Replacements in a minibinder against a YD repeat protein

The target is a protein segment from Lactobacillales that carries two copies of the YD repeat. The binding site runs across its β-strands and adjoining loops, offering a mixture of hydrophobic, aromatic and charged side chains to a helical minibinder of 76 residues.

Target sequence: MKNDADNFVSEEVITQEGKTVVQKYEYDSLGQVTQMTVCDKNKKKELASYAYSYDLAGNKLTSTETINGKEQTTGFTYDDNNRLLSMKNDDQTIKYEYDKNGNRVKQSGTDEVLDYIYDTGNRLQ

Starting binder sequence: SDDADLFRIALNNLVSRQFPDDPELVERFRRFADRFFSGSDFDDPSARLVEQIFPIILGAPGDPRRSLLEFLERNR

In silico complex, binder last:
């Protein structure tokens, strides 16, 4: 069966083990995904949905996720080089720092701090 | 409720689409999903995993391949 994964796929229907999932997509005029939903076809029940907004550079600014009726919105910020600086939702804020080569060297938030160590080839250890 | 099985099917499809040239990663994810999303119950731990996985697969900011590998390692 030929894959329909062309640029503006609007719907996929997957049947496995007698169960059918429908994944639907919406796009903006630039071809960026603005919404995706996952539905149980047989029960006509939405299991999850995701909505996205973008800045002019194509960086994701917000993500609103609904999973089993629970909604959460995450906001994202970026530095002048379009590298992710922070992610924030109602529960936590996670922040990122970078070295002069662009490698992510620190991730911090309310729960834990992760320091990343790279070798001389800029590969995460 | 079939919700765990439906999420497993959806996530496996999305991972396969996101990483078509990395069958080892796709298979590693499939084994993870079989472990955590098989059966009839969709409990709170399963919902928390879905909340972490979908953003990674749907093009989270940064490096989605690295993010998925880190997620799989944390949930070995």
């Amino acid at each position: 069966m030929k894959n329909d994964a062309d640029n503006f796929v609007s719907e996929e229907v997957i049947t496995q083990e007698g169960k059918t999932v429908v994944q639907k997509y919406e796009y903006d005029s630039l071809g960026q995904v603005t919404q995706m939903t996952v539905c149980d076809k047989n029960k006509k029940k939405e299991l999850a949905s995701y909505a996205y907004s973008y800045d002019l550079a194509g960086n994701k600014l917000t993500s609103t996720e609904t999973i089993n009726g629970k909604e959460q919105t995450t906001g994202f910020t970026y530095d002048d080089n379009n590298r992710l600086l922070s992610m924030k939702n109602d529960d936590q804020t996670i922040k990122y720092e970078y070295d002069k080569n662009g490698n992510r060297v620190k991730q911090s938030g309310t729960d834990e701090v992760l320091d990343y160590i790279y070798d001389t080839g800029n590969r995460l250890q | 409720s079939d919700d765990a099985d439906l999420f497993r099917i959806a996530l496996n499809n999305l991972v396969s689409r996101q990483f078509p040239d990395d069958p080892e990663l796709v298979e590693r994810f499939r084994r993870f999903a079989d472990r955590f999303f098989s059966g009839s119950d969709f409990d709170d731990p399963s919902a928390r995993l879905v909340e972490q996985i979908f953003p990674i697969i749907l093009g989270a900011p940064g490096d989605p391949r690295r993010s998925l590998l880190e997620f799989l390692e944390r949930n070995r």

All structures and binding effects described here are computational predictions, not experimental measurements. Each mutant is built on, and compared with, the current lead, which is initially the starting design. Residues belong to the binder unless marked as the target's.

1. L6N+A10E alters helix 1, where L6 rests against target K19, V21, D40 and L47, and A10 contacts target Q23. Predicted affinity falls, and the starting design stays. The mutant cannot be placed on the target with confidence, so its contacts are unknown. Polar groups may be poorly tolerated on this close-fitting face, though either replacement could be responsible.

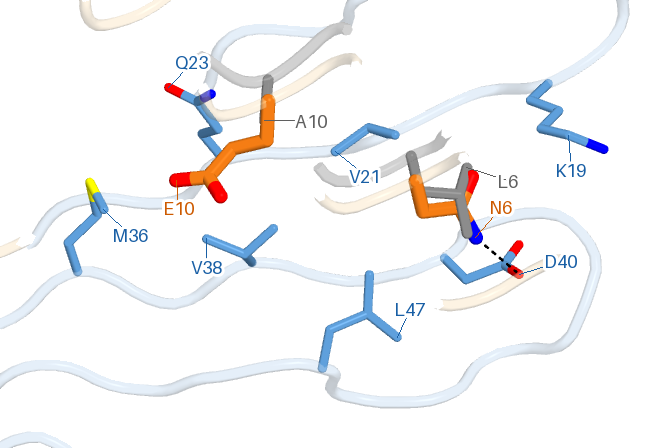
L6N+A10E with target K19, V21, Q23, D40 and L47; in the close-ups, old side chains are gray, new ones orange and target residues blue. Only one of the repeated predictions is pictured each time, with dashes for its possible hydrogen bonds; the text goes by what most predictions agree on, which may be fewer bonds.

2. In R17K+P55F, the helix 1 arginine has a salt bridge to target E12 and a hydrogen bond to target Y25, while the helix 3 proline only grazes target E65. The mutant is predicted to bind better and becomes the current lead. In a shifted pose, K17 keeps the salt bridge and F55 meets target F76 and M87. Covering this hydrophobic patch plausibly helps, although the replacements are not tested separately.

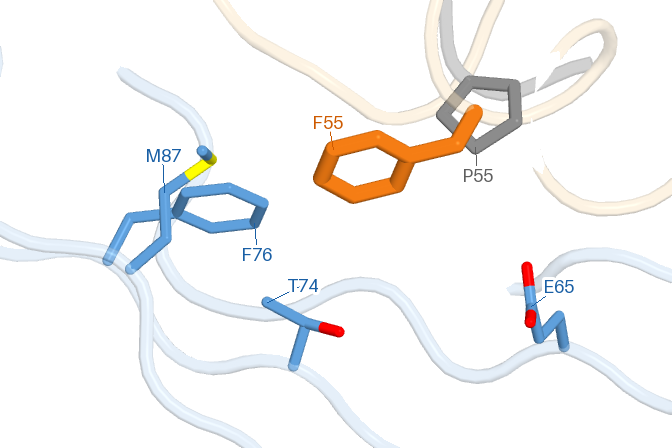
P55F with target E65, T74, F76 and M87.

3. E51Q+F55Y changes two helix 3 residues: E51, beside target I67 and the like-charged E65, and F55, against target F76 and M87. Predicted affinity is essentially unchanged, and neither replacement is kept. The binder moves, with Q51 touching target E65 and I67 and Y55 reaching target I117. A second aromatic ring appears acceptable at position 55, unless relief of charge repulsion masks a cost.

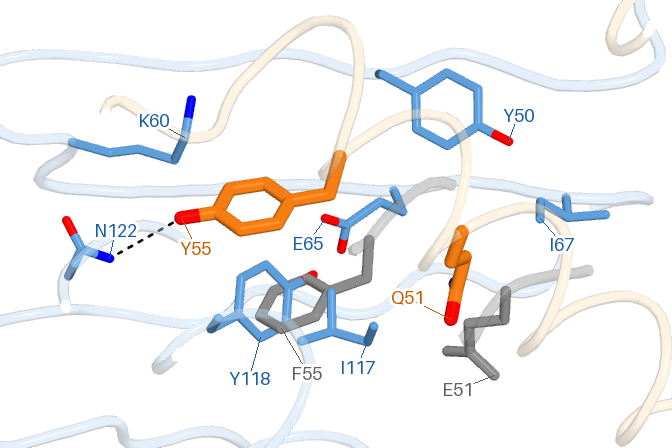
E51Q+F55Y with target E65, I67 and I117.

4. D3E+L14M lies in helix 1, where D3 pairs with target K45 and L14 brushes target Q23 and Y25. The mutant performs about as well as the current lead in silico and is set aside. E3 retains the salt bridge and M14 makes only glancing contacts, so little changes chemically.

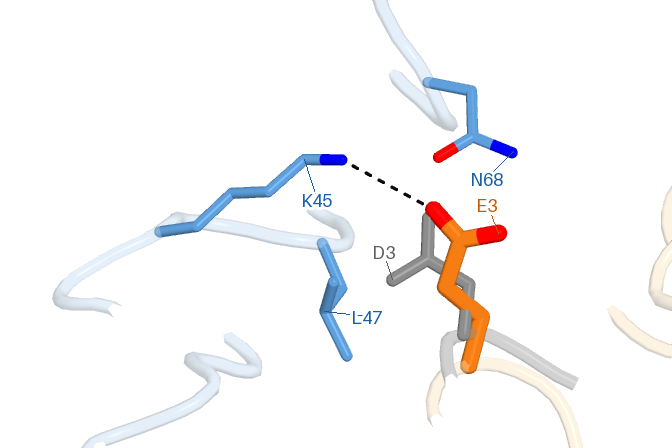
D3E with target K45, L47 and N68.

5. K17A+L69S replaces the lysine paired with target E12 and a helix 4 leucine that has no persistent target contact. Predicted affinity holds level, and the current lead remains. Neither new residue engages the target, which suggests that this salt bridge is dispensable.

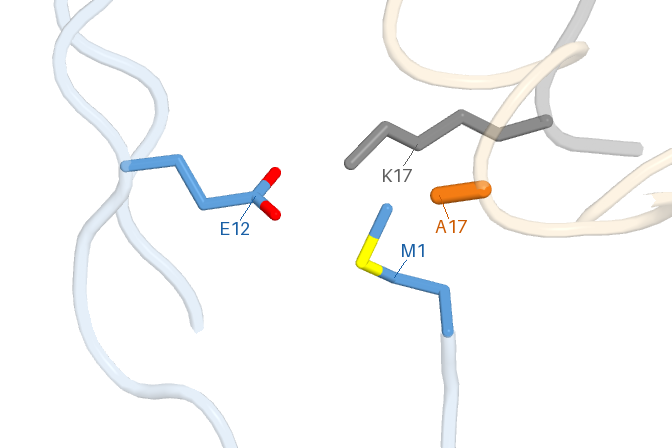
K17A with target M1 and E12.

6. F55M+R65P exchanges the ring lying against target F76 and M87, along with a helix 4 arginine that does not engage the target. This mutant underperforms in silico and is dropped. The pose changes, and M55 touches target T74 instead. A flexible chain may cover the patch less well than a ring, but proline could also disturb helix 4.

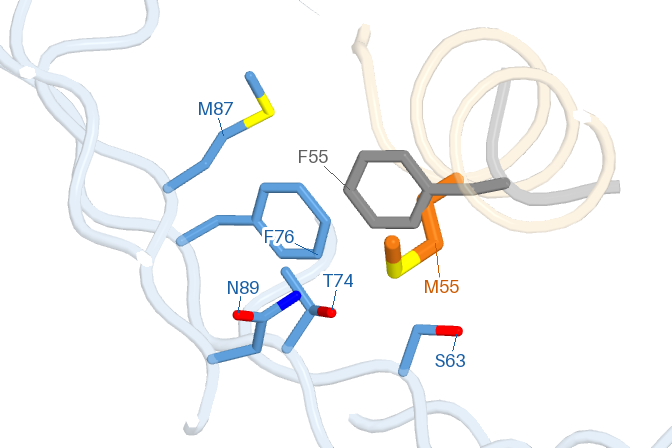
F55M with target T74, F76 and M87.

7. A47E+R66K involves a helix 3 alanine that skims target N68 and a helix 4 arginine with no lasting contact. Predicted affinity rises, and both replacements are carried forward. E47 only brushes target I67, N68 and K70, and K66 has no stable partner in this model. The contacts do not explain the gain.

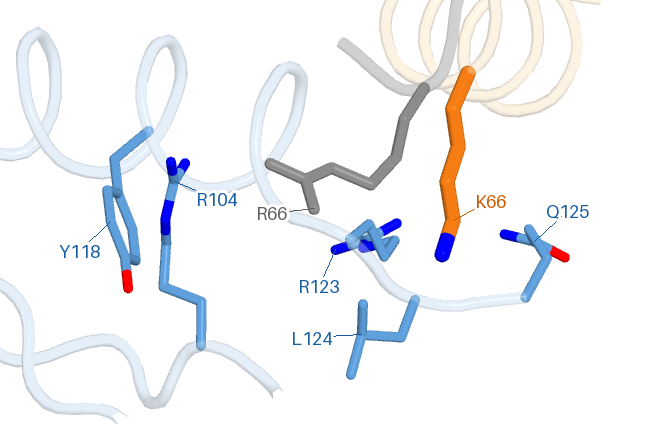
R66K with target R104, Y118, R123 and L124.

8. R8H+Q52F replaces the helix 1 arginine paired with target E17 and the helix 3 glutamine lying against target Y116. The mutant is predicted to bind worse and is not retained. The binder shifts, and neither new side chain holds a contact. Loss of either original interaction could account for the decline.

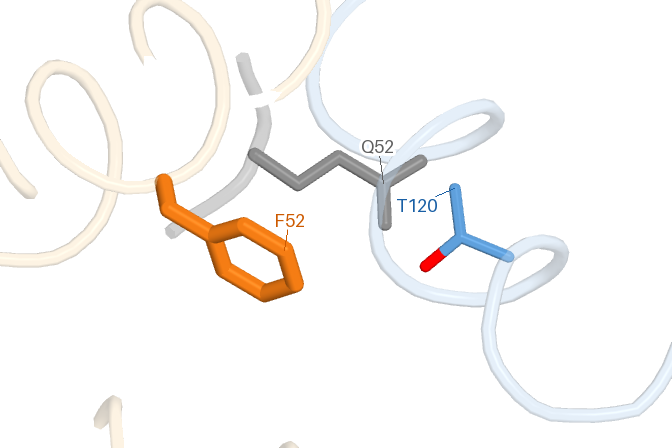
Q52F with target T120, the old binder laid onto the new pose.

9. Q52E+F55A again replaces the glutamine at target Y116, together with F55, which in the current lead contacts target M87 and I117. Predicted affinity falls, leaving the current lead in place. In the altered pose, E52 has no regular partner and A55 just reaches target K60. Alanine is probably too small for the patch, and a new acid may be unwelcome near target E112 and D115.

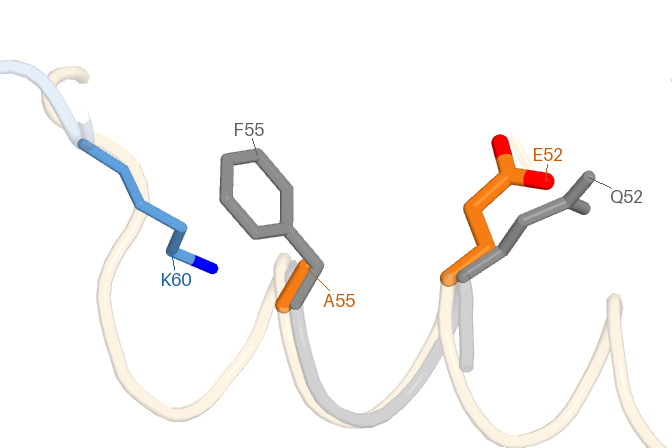
Q52E+F55A with target K60, the old binder laid onto the new pose.

10. In R48H+F55V, the helix 3 arginine lightly touches target E112, and F55 sits against target M87 and I117. The mutant underperforms by a wide margin in silico and is discarded. The binder repositions, leaving V55 against target F76 and H48 grazing target Q92. Hydrophobicity alone may be insufficient at position 55, although the loss of arginine could contribute.

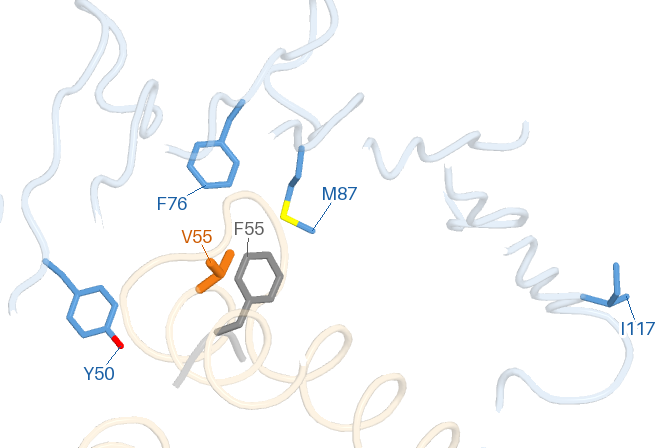
F55V with target Y50, F76, M87 and I117.

11. R48E+L58G changes that same arginine near target E112 and a helix 3 leucine that covers target M36 and Y50, with backbone hydrogen bonds to target Y52 and K60. The mutant is predicted to bind worse, so the current lead stands. The pose moves; G58 keeps only the bond to target K60, and E48 skims target Q92. Lost hydrophobic contact is a likely cost, as is removing a positive charge near target E112.

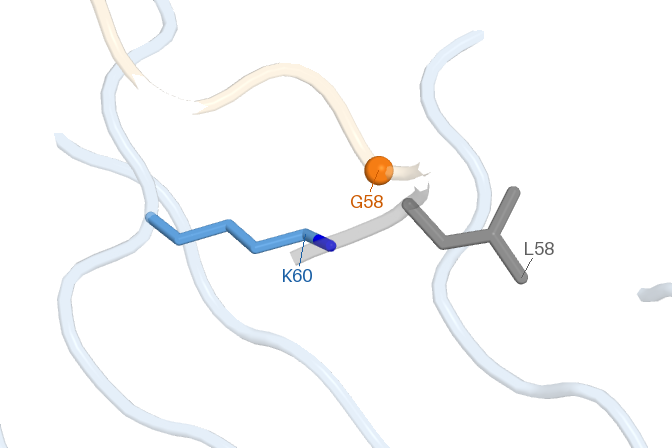
L58G with target K60, the old binder laid onto the new pose.

12. F55K+G59R replaces the ring at target M87 and I117 and a helix 3 glycine lying loosely by target Y50, Y52, K60, S63 and F76. Predicted affinity falls sharply, and the pair is dropped. With the binder displaced, K55 merely brushes target E65, and R59 target G31 and V33. Lysine probably suits the hydrophobic patch poorly, and arginine may not fit where glycine sat.

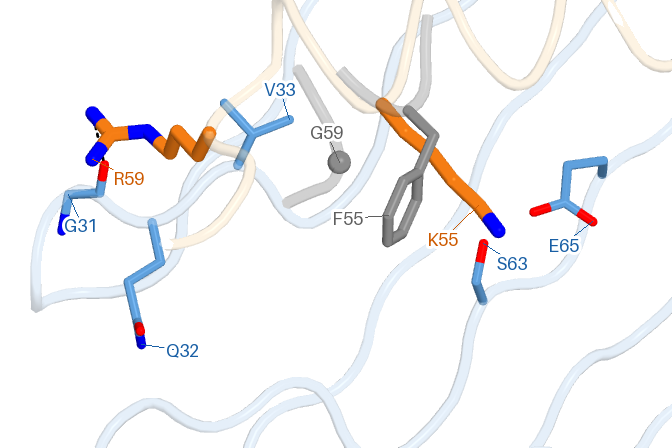
F55K+G59R with target G31, V33, S63 and E65, the old binder laid onto the new pose.

13. L14W+K66M alters L14, now against target Q23 and M36, and K66, which has no consistent contact. This mutant is predicted to bind much worse and is not kept. W14 meets target Y25 in a shifted pose, while M66 remains unengaged. Tryptophan may be too bulky where methionine is tolerated, but an effect of position 66 cannot be excluded.

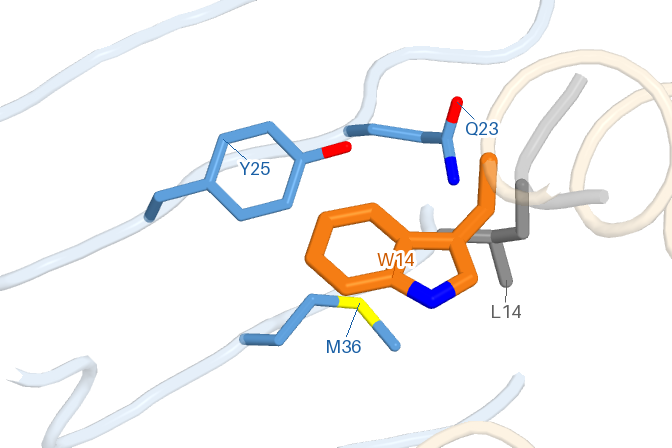
L14W with target Q23, Y25 and M36.

14. D3E+P45R replaces the aspartate paired with target K45 and a helix 3 proline without persistent target contact. The mutant outperforms the current lead in silico and takes its place. E3 hydrogen-bonds to target N68, while R45 makes no stable contact. Elsewhere, D2 gains a salt bridge to target K19, and Q52 a hydrogen bond to the backbone of target E112. Since D3E brings no gain in mutant 4, removing proline may help by settling helix 3, but the backgrounds differ and this is not isolated.

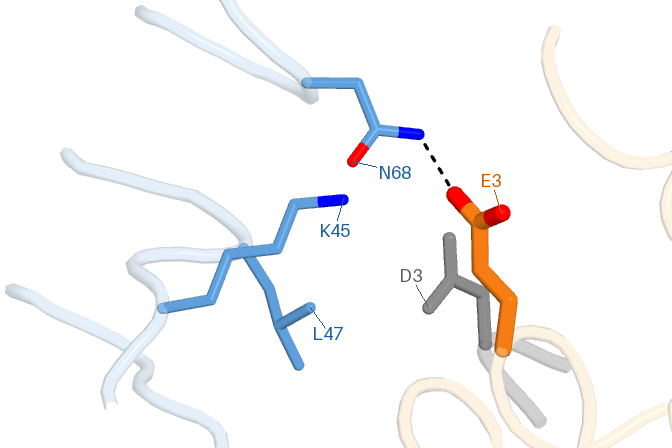
D3E with target K45, L47 and N68.

15. L6F+L14G changes two helix 1 leucines, the first touching target K19 and D40, the second target Q23 and M36. Predicted affinity stays about the same, and the current lead is retained. As the pose adjusts, F6 also reaches target V21 and L47, whereas G14 only grazes target Q23 and Y25. The effects may cancel, or position 14 may need little side chain at all.

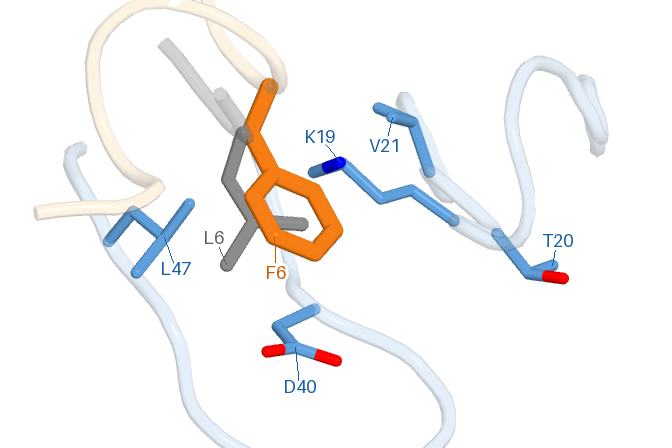
L6F with target K19, V21, D40 and L47.

16. In I56L+R74E, the helix 3 isoleucine and the helix 4 arginine both lie against target Y116; R74 also pairs with target D115, close to the like-charged target R123. Predicted affinity falls steeply, and neither replacement is adopted. The binder shifts, L56 loses contact and E74 only skims target Y118. Charge reversal near target D115 and lost contact with the tyrosine are both plausible causes.

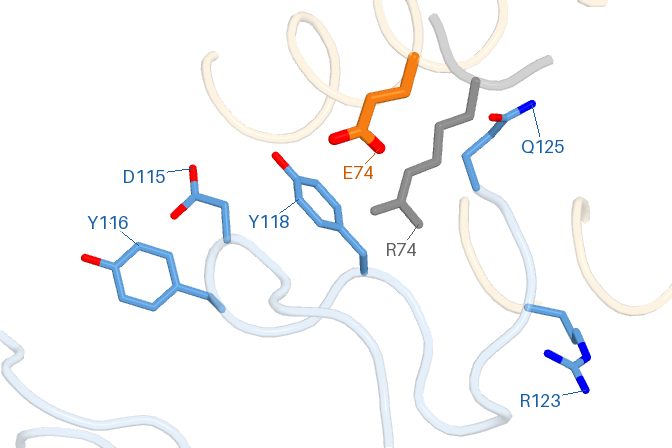
R74E with target D115, Y116, Y118 and R123.

17. I9M+R74I replaces the helix 1 isoleucine nestled among target I14, Q16 and V21, and the arginine at target D115 and Y116. The mutant underperforms in silico and is set aside. In a changed pose, M9 keeps those neighbours and adds target T15 and K19, while I74 lightly touches target Y118 and N122. The broken salt bridge may outweigh any benefit from methionine's reach.

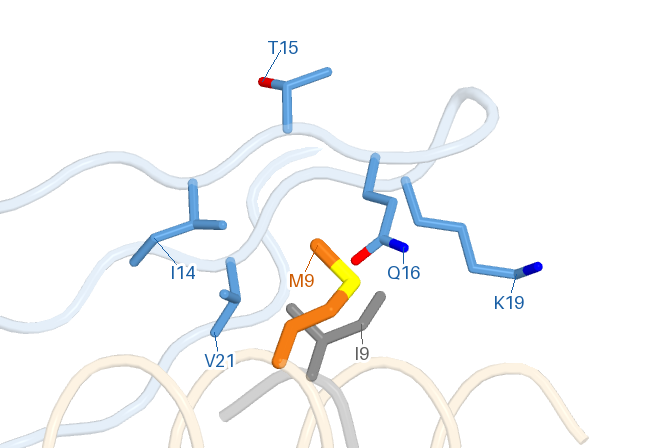
I9M with target I14, T15, Q16, K19 and V21.

18. E70F+R74L changes helix 4, where E70 rests against target Y118 and R74 engages target D115 and Y116. The mutant is predicted to bind worse, and the current lead is unchanged. Neither new residue holds a target contact. All three mutants lacking R74 decline, which suggests that its charge and reach matter, though each carries a second replacement.

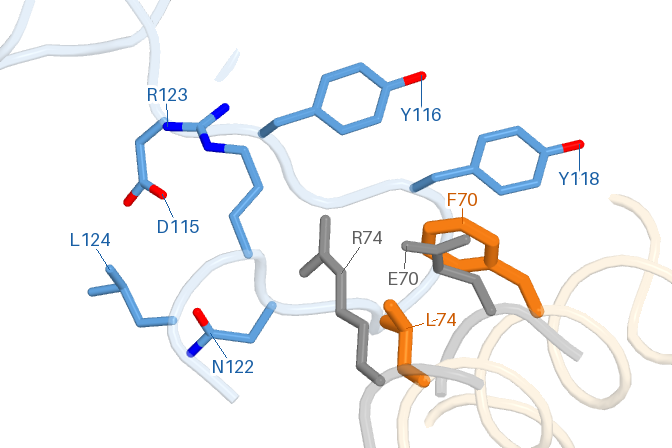
E70F+R74L with target D115, Y116, Y118 and R123.

The best design overall is mutant 14, which carries D3E+R17K+P45R+A47E+P55F+R66K. It is predicted to bind far better than the starting design, and its interface is modelled with confidence.

Final binder sequence: SDEADLFRIALNNLVSKQFPDDPELVERFRRFADRFFSGSDFDDRSERLVEQIFFIILGAPGDPRKSLLEFLERNR

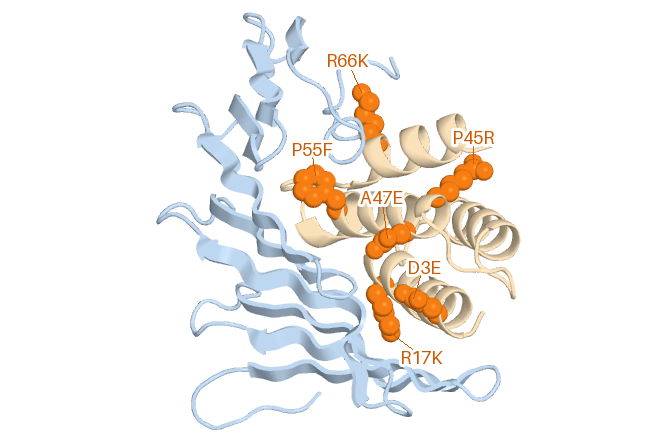
The whole final complex, with the target in pale blue, the binder in pale orange and side chains that differ from the start as orange spheres.

Because every mutant combines two replacements, preferences at single positions remain inferences. The predictions favor an aromatic ring at position 55, which in the final model contacts target T74, F76, M87, V113, L114 and I117. Beside it, they favor leucine at 58 over target M36 and Y50, and F54 adds further hydrophobic contact. Around target Y116 and Y118, they favor keeping Q52, I56, E70 and especially R74, the partner of target D115. Positive charge also appears useful at R48 and R8, opposite target E112 and E17.

On helix 1, the predictions favor hydrophobic residues at 6 and 9 near target K19 and V21, with alanine retained at 10. The salt bridge from position 17 seems optional, and position 14 accepts glycine or methionine in the combinations tried. The changes to avoid are those accompanying lower predicted affinity: non-aromatic residues at 55, polar replacements at 6 and 10 together, tryptophan at 14, glycine at 58, arginine at 59, and acidic or hydrophobic residues at 74.